Q: What surface does this minibinder cover on its target, a transcriptional regulator of the HxlR family?

Target sequence: MLKFKGNEYSCSMELTLDIIGGKWKPLIIWHLGKKTMRFSELKKTLPNITQKMLTQQLRALEEDQLVNRFVYTQVPPKVEYSLTERGKTLLPVLSTLCEWAIGYSNSLEDN

Starting binder: SSKAALKSLSREMSELLREFLRSGAPPNGSSIKRLKSKMLSAAERVLKDYAASNPDASADEIAKLRRKLIEEVNDFVDDFIAYLDVLSR

Here is the predicted structure of the unmutated complex.
Amino acid sequence: MLKFKGNEYSCSMELTLDIIGGKWKPLIIWHLGKKTMRFSELKKTLPNITQKMLTQQLRALEEDQLVNRFVYTQVPPKVEYSLTERGKTLLPVLSTLCEWAIGYSNSLEDN
Amino acid sequence: SSKAALKSLSREMSELLREFLRSGAPPNGSSIKRLKSKMLSAAERVLKDYAASNPDASADEIAKLRRKLIEEVNDFVDDFIAYLDVLSR
């Protein structure tokens, strides 16, 4: 039985999905693994995400200590995001999922 | 040059933002929409000035610059809204 933020999980995959589930959180982590990005830069890597949705996703990732947020008071203001050391531990996991997807896609084309 | 046009737009957007902040207008959806509209108007003026100063520019070059200028406005506004979210938490 795993415990996280006042919830109990009998299945670790259920916990995994609560932390990084959905379309956007894995993609955000993946792109931030390449470099620190401004909000607008990150939004452009995520086709069709809305400003509101990206804000919500980043707040959740920051609350779970996977993403850092840095604020620079200037004109124009700059808000940058990067992975925490904890967030970086997800990159090998996501890479394995990418490898699986590539293999799966290739097997469907080889007829 | 297209770099000069982008720099010109950046200066105009920064000035429009400073005016917005000095006005005391609450940064809500309607006021930010009006600010963005002013920035898009600035982008069109910068594009027209570029076309006038570069009569040999192709239609493709003009269209490409227009897309870049609009992208700069969108990026500026998105970054500003992200900053406002920091202030409101």
């Amino acid at each position: 039985m795993l415990k996280f933020k006042g919830n109990e999980y009998s299945c670790s995959m259920e916990l995994t999905l609560d932390i990084i589930g959905g379309k956007w959180k894995p993609l955000i982590i993946w792109h931030l693994g390449k470099k620190t990005m401004r909000f607008s830069e990150l939004k452009k890597t995520l086709p069709n995400i809305t400003q509101k949705m990206l804000t919500q996703q980043l707040r959740a990732l920051e609350e779970d200590q996977l993403v850092n947020r840095f604020v620079y008071t200037q004109v124009p203001p700059k808000v940058e995001y990067s992975l925490t050391e904890r967030g970086k531990t997800l990159l090998p996991v996501l890479s394995t999922l990418c490898e699986w997807a590539i293999g799966y896609s290739n097997s469907l084309e080889d007829n | 040059s297209s770099k000069a046009a982008l720099k010109s737009l950046s200066r105009e957007m920064s000035e429009l933002l400073r005016e917005f902040l000095r006005s005391g207008a609450p940064p809500n959806g309607s006021s930010i929409k009006r600010l963005k509209s002013k920035m898009l108007s600035a982008a069109e003026r910068v594009l027209k000035d570029y076309a006038a100063s570069n009569p040999d520019a192709s239609a493709d070059e003009i269209a490409k610059l227009r897309r870049k200028l609009i992208e700069e406005v969108n990026d500026f506004v998105d970054d500003f809204i992200a900053y406002l979210d920091v202030l409101s938490r």

A: It covers a positively charged patch, including the target's Arg38, Lys43, Lys44 and Arg59, and a neighbouring nonpolar stretch of strand and loop, including Val71, Val75, Pro76, Pro77 and Val79. The binder's third helix makes most of the contacts, while its first helix reaches the loop. All structures and binding outcomes here are computer predictions, not measurements. Each round mutates the best binder so far, called the reference.

Q: The first round puts lysine in place of Glu71, glutamine in place of Asp79 and arginine in place of Tyr83. What happens?

A: The binder is much less likely to bind, by the model, and cannot be placed reliably. In the reference, Glu71 forms a salt bridge with the target's Lys44. Asp79 forms one with the target's Arg38 and hydrogen bonds to the target's Ser40, including its backbone. Tyr83 lies against the target's Val71, Pro77 and Val79. Trading acids and an aromatic ring for a more positive face probably suits neither patch.

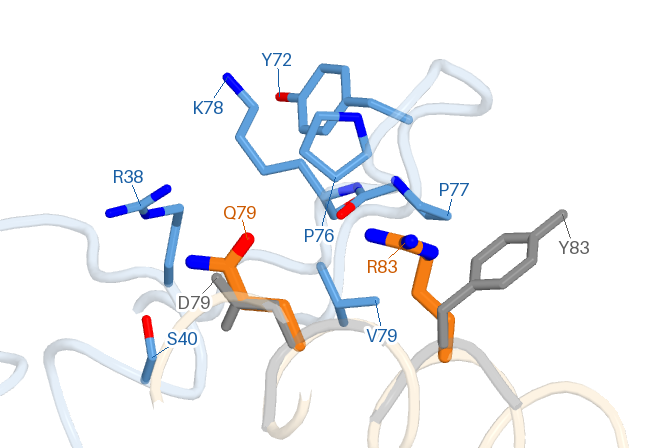
Glutamine in place of Asp79 and arginine in place of Tyr83, laid onto the earlier pose near the target's Arg38, Ser40 and Pro77, with old side chains gray, new ones orange and target residues blue. Only one of the repeated predictions is pictured each time, with dashes for its possible hydrogen bonds; only those that persist from model to model count as bonds in the text.

Q: What about lysine in place of Arg18, valine in place of Phe76 and histidine in place of Asp85?

A: The model finds binding about as likely as before, and the reference stays. Lysine keeps arginine's contact with the target's Val75, while valine only grazes the target's Pro76, where phenylalanine rested. Histidine trades the salt bridge to the target's Arg59 for a hydrogen bond involving the backbone, so that bridge seems dispensable here.

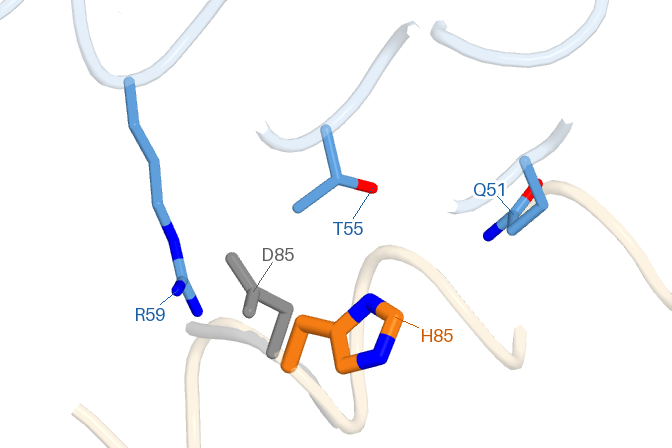
Histidine in place of Asp85, beside the target's Gln51, Thr55 and Arg59.

Q: And glutamine in place of Asp78, histidine in place of Asp79 and glutamate in place of Asp85?

A: Binding becomes far less likely, by the model, with no trustworthy pose. Asp78 and Asp79 pair with the target's Lys43 and Arg38 in the reference. Removing both charges is a plausible cause, though the longer acid at 85 could contribute.

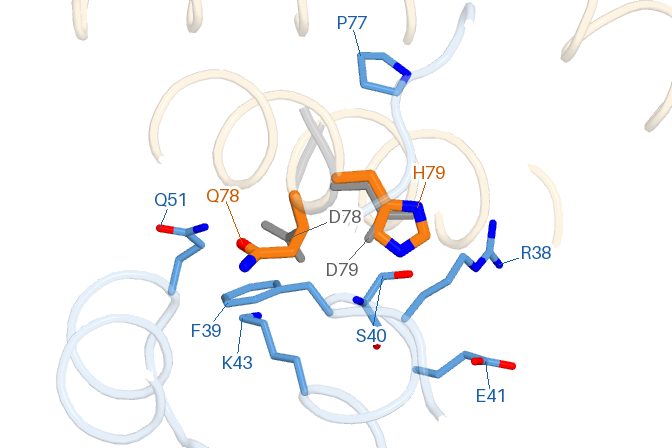
Histidine in place of Asp79 and glutamine in place of Asp78, laid onto the earlier pose near the target's Arg38, Ser40 and Lys43.

Q: How about leucine in place of Ala82, phenylalanine in place of Tyr83 and phenylalanine in place of Val86?

A: This variant is much less likely to bind, and the model settles on no arrangement. The reference's Ala82 sits against the target's Phe39, and its Val86 against the target's Arg69, Val71 and Val79. Larger side chains there may hold the helix away from the surface.

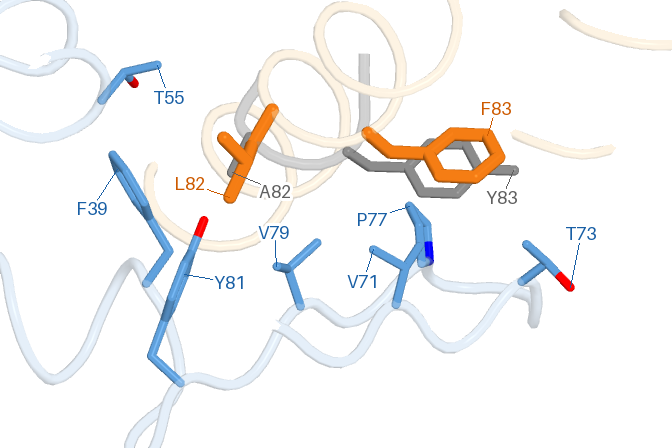
Phenylalanine in place of Tyr83 and leucine in place of Ala82, near the target's Phe39, Val71 and Val79.

Q: Next come methionine in place of Ser14, tyrosine in place of Asp75 and tyrosine in place of Asp85.

A: Predicted binding is far less likely, and the pose is uncertain. Ser14 only brushes the target's loop, but the aspartates pair with the target's Lys44 and Arg59. Bulky neutral rings may fit those polar sites poorly.

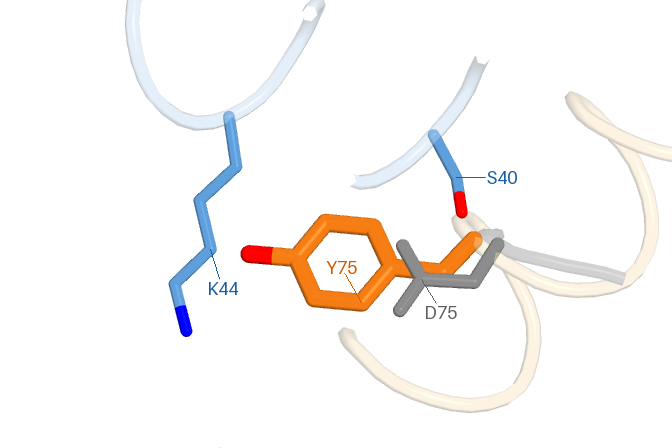
Tyrosine in place of Asp75, beside the target's Ser40 and Lys44.

Q: What follows from arginine in place of Glu71, lysine in place of Ile81 and leucine in place of Val86?

A: The binder is less likely to bind, by the model. Arginine loses glutamate's hold on the target's Lys44, and lysine keeps isoleucine's contact with the target's Gln51. Leucine no longer reaches the target's Val79. Added positive charge may also be unwelcome near the target's lysines.

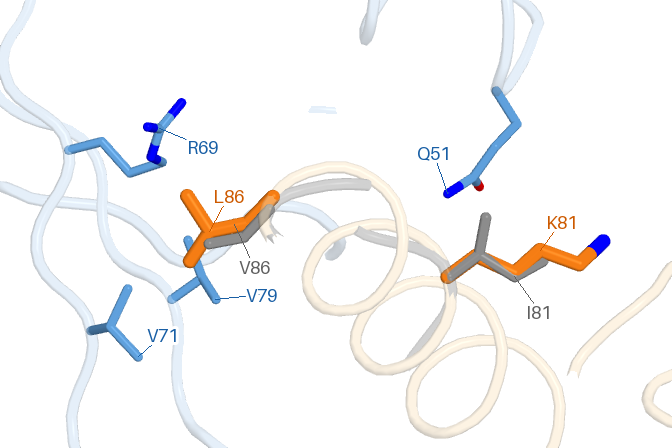
Leucine in place of Val86 and lysine in place of Ile81, near the target's Gln51, Arg69, Val71 and Val79.

Q: And glycine in place of Glu71, serine in place of Asp75 and serine in place of Ile81?

A: The model rates it less likely to bind. The salt bridges to the target's Lys44 go, leaving a hydrogen bond from Ser75, and Ser81 hardly reaches the target's Gln51. Glycine may also loosen the helix.

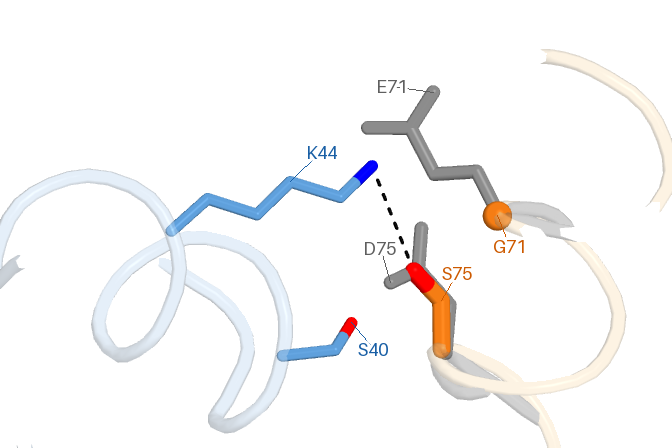
Serine in place of Asp75 and glycine in place of Glu71, beside the target's Ser40 and Lys44.

Q: What of glutamine in place of Asp75, asparagine in place of Asp85 and asparagine in place of Arg89?

A: Binding is much less likely, by the model. Gln75 touches the target's Ser40 but loses Lys44. Asn85 exchanges the salt bridge to the target's Arg59 for a backbone hydrogen bond, and Asn89 only skims the target's Arg69, where arginine lay. Amides can hydrogen bond, but cannot offset the target's charge.

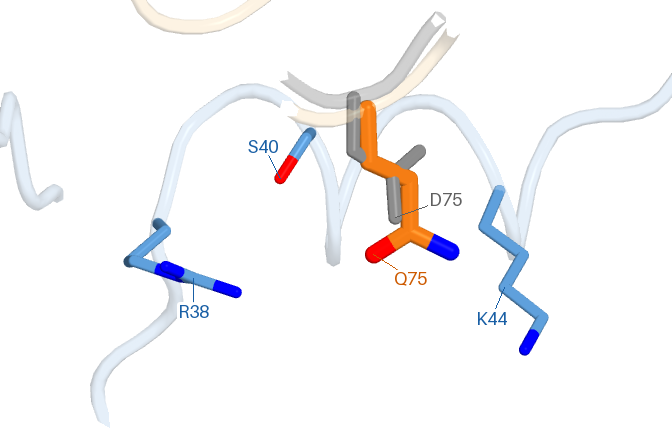
Glutamine in place of Asp75, near the target's Arg38, Ser40 and Lys44.

Q: Suppose asparagine goes in place of Glu71, glutamate in place of Asp79 and leucine in place of Ala82?

A: The model makes binding far less likely and offers no dependable pose. Glutamate keeps the charge but may be too long for aspartate's bonds to the target's Arg38 and Ser40. Crowding by leucine near the target's Phe39, or losing Glu71's salt bridge, could also explain it.

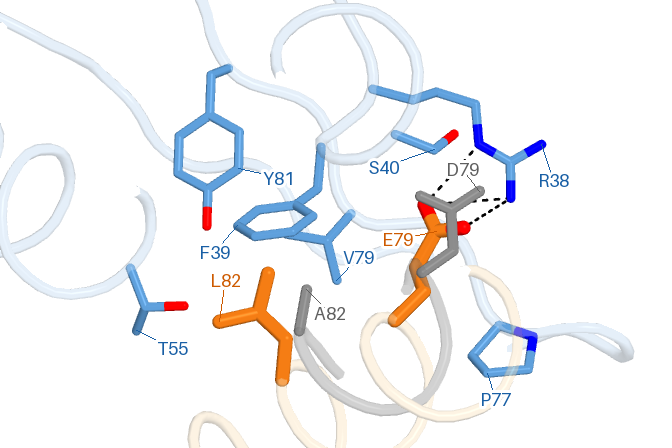
Glutamate in place of Asp79 and leucine in place of Ala82, near the target's Arg38, Phe39 and Ser40.

Q: How does it fare with asparagine in place of Ser14, serine in place of Asp75 and tyrosine in place of Phe76?

A: It is more likely to bind, by the model, and becomes the reference, carrying all three mutations forward. Asn14 rests on the target's Val75, which serine barely reached. Tyr76 keeps a ring against the target's Pro76, and the binder's Tyr83 gains a hydrogen bond to the target's Thr73. Ser75 hydrogen bonds to the target's Lys44, although the salt bridges from positions 71 and 75 disappear. A closer fit at the loop may compensate, but no single mutation can take the credit.

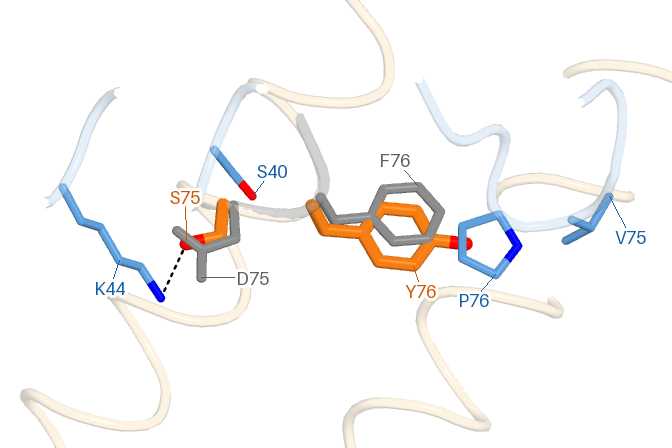
Serine in place of Asp75 and tyrosine in place of Phe76, near the target's Ser40, Lys44, Val75 and Pro76.

Q: What about isoleucine in place of Leu17, lysine in place of Arg18 and glutamine in place of Ser75?

A: Predicted binding becomes less likely. Ile17 grazes the target's loop much as leucine does, and Lys18 still meets the target's Val75. Gln75 gives up the hydrogen bond to the target's Lys44 and leans on Ser40, while the binder's Tyr83 loses the target's Thr73. Those polar losses may explain the drop.

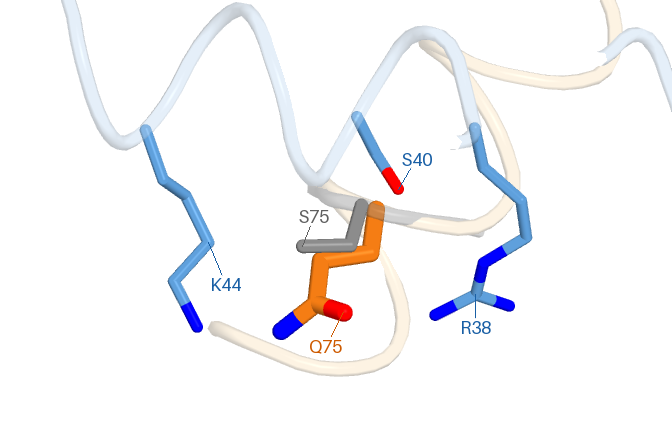
Glutamine in place of Ser75, near the target's Arg38, Ser40 and Lys44.

Q: And tyrosine in place of Glu71, phenylalanine in place of Tyr83 and tryptophan in place of Val86?

A: This one is less likely to bind, by the model. Tyr71 gains contact with the target's Lys44, but Ser75 loses its bond there. Phe83 lacks the hydroxyl to bond with the target's Thr73. Neither Phe83 nor Trp86 keeps contact with the target's Val79, suggesting a poorer fit against the strands.

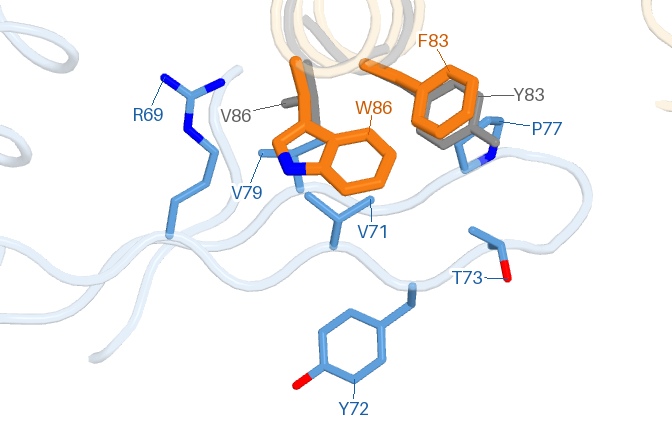
Phenylalanine in place of Tyr83 and tryptophan in place of Val86, near the target's Val71, Thr73 and Val79.

Q: Now isoleucine in place of Tyr76, leucine in place of Val86 and phenylalanine in place of Arg89?

A: By the model, the binder is less likely to bind. Ile76 and Leu86 keep their predecessors' partners. Phe89 loses arginine's salt bridge to the target's Glu62, and the binder's Asp85 loses its bridge to the target's Arg59. A nonpolar ring probably suits this charged corner poorly.

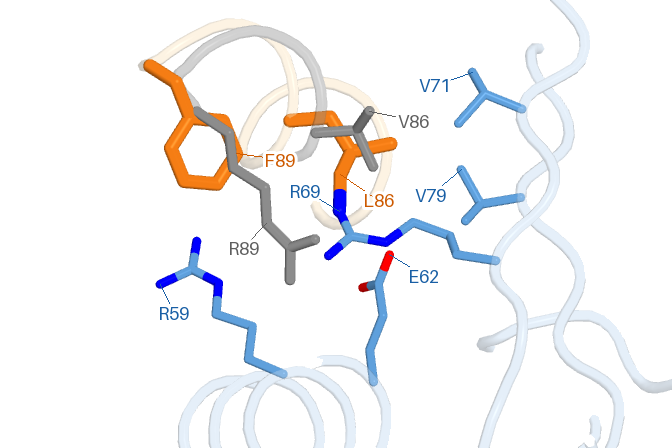
Leucine in place of Val86 and phenylalanine in place of Arg89, near the target's Arg59, Glu62, Arg69 and Val71.

Q: What happens with phenylalanine in place of Leu17, glutamine in place of Arg18 and glutamine in place of Asp85?

A: Binding is less likely in the model. Phe17 sits more firmly on the target's Val75 and Pro77, and Gln18 keeps Val75, but the binder's Asn14 loses that contact. Gln85 swaps the salt bridge to the target's Arg59 for a backbone hydrogen bond. Histidine made that swap earlier without an overall penalty, so the cause is unclear.

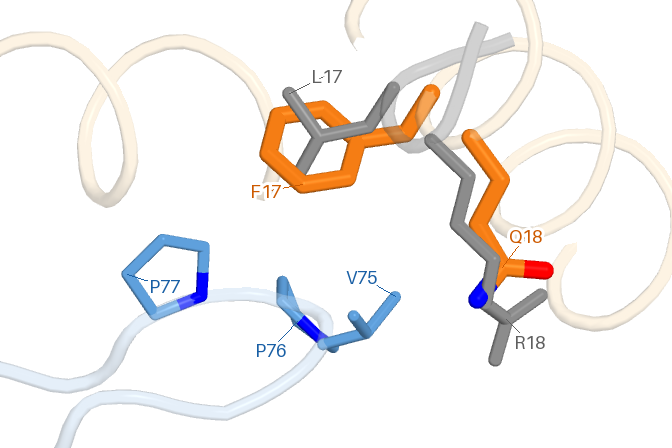
Phenylalanine in place of Leu17 and glutamine in place of Arg18, beside the target's Val75, Pro76 and Pro77.

Q: How about valine in place of Arg18, tryptophan in place of Tyr76 and leucine in place of Asp79?

A: The variant is far less likely to bind, by the model, and its placement is unresolved. Leucine cannot supply aspartate's charge or side-chain hydrogen bonds to the target's Arg38 and Ser40. That is a likely cause, though the other mutations could disturb contacts with the target's Val75 and Pro76.

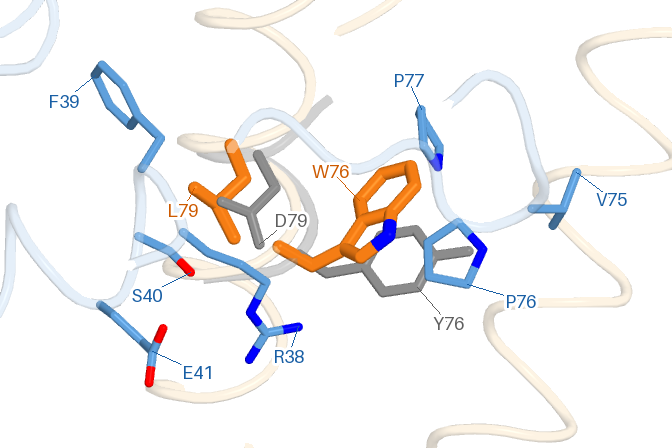
Leucine in place of Asp79 and tryptophan in place of Tyr76, laid onto the earlier pose near the target's Arg38, Ser40 and Pro76.

Q: And tyrosine in place of Phe80, leucine in place of Ile81 and valine in place of Tyr83?

A: The model finds it more likely to bind, and all three mutations enter the new reference. Tyr80 and Leu81 keep contact with the target's Pro77 and Gln51, respectively. Val83 gives up the target's Val71 and Thr73 but touches Lys78 alongside Pro77 and Val79. The binder's Leu17 and Tyr76 now rest on the target's Pro77, and its Ala82 on the target's Val79, although Ser75 loses its hydrogen bond. The smaller residue at 83 may let the helix settle closer, but its effect is not isolated.

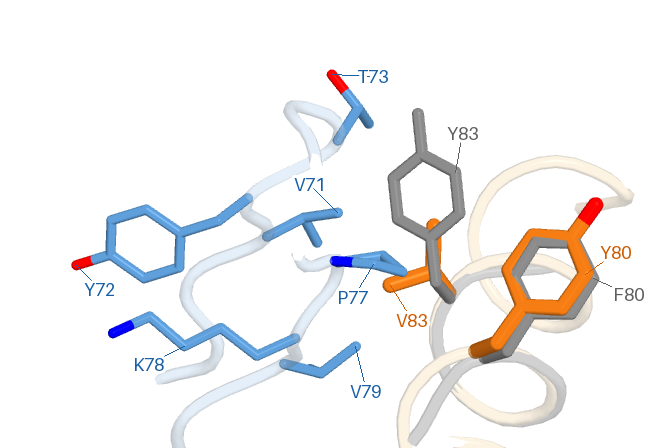
Valine in place of Tyr83 and tyrosine in place of Phe80, near the target's Val71, Pro77, Lys78 and Val79.

Q: What about lysine in place of Arg18, alanine in place of Glu71 and leucine in place of Val86?

A: Binding is much less likely, by the model. Lys18 keeps the target's Val75. Ala71 cannot form the salt bridge that glutamate again makes with the target's Lys44 in this reference, and Leu86 loses the target's Val79. Ser75 regains its hydrogen bond, apparently too little compensation.

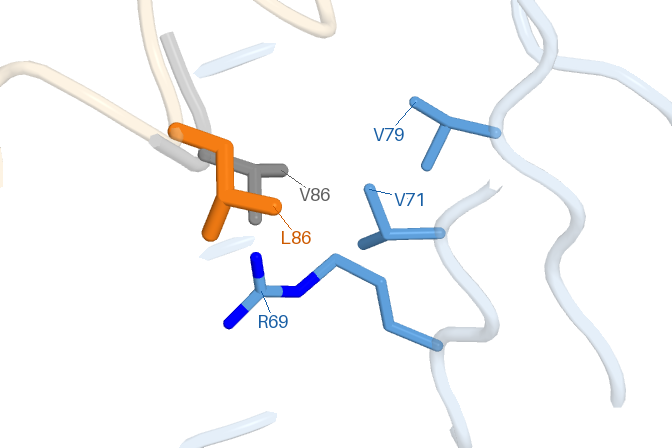
Leucine in place of Val86, beside the target's Arg69, Val71 and Val79.

Q: Which design is best overall?

A: The one carrying Asn14, Ser75, Tyr76, Tyr80, Leu81 and Val83. By the model, it is far more likely to bind than the starting binder, and its interface is predicted with confidence.

Final binder: SSKAALKSLSREMNELLREFLRSGAPPNGSSIKRLKSKMLSAAERVLKDYAASNPDASADEIAKLRRKLIEEVNSYVDDYLAVLDVLSR

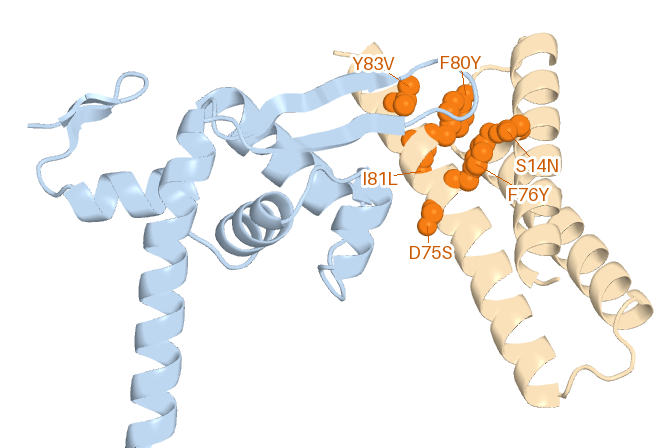
The whole final complex, with the target pale blue, the binder pale orange and side chains that differ from the start as orange spheres.

Q: What does this target want from a binder?

A: The predictions favor acids facing its basic patch, above all the binder's Asp79 against the target's Arg38 and Ser40. The binder's Glu71, Asp78 and Asp85 pair with the target's Lys44, Lys43 and Arg59, and its Arg89 with the target's Glu62. Serine can serve at binder position 75.

Against the target's Val75, Pro76 and Pro77, they favor the binder's Asn14, Leu17 and Arg18, with aromatic rings at 76 and 80. Leu81 covers the target's Gln51, and the binder's compact Ala82, Val83 and Val86 fit around the target's Val79.

They argue against replacing the binder's Asp79 or Glu71, adding positive charge opposite the target's lysines, or enlarging binder positions 82 and 86. Because mutations always come in groups, each preference remains an inference.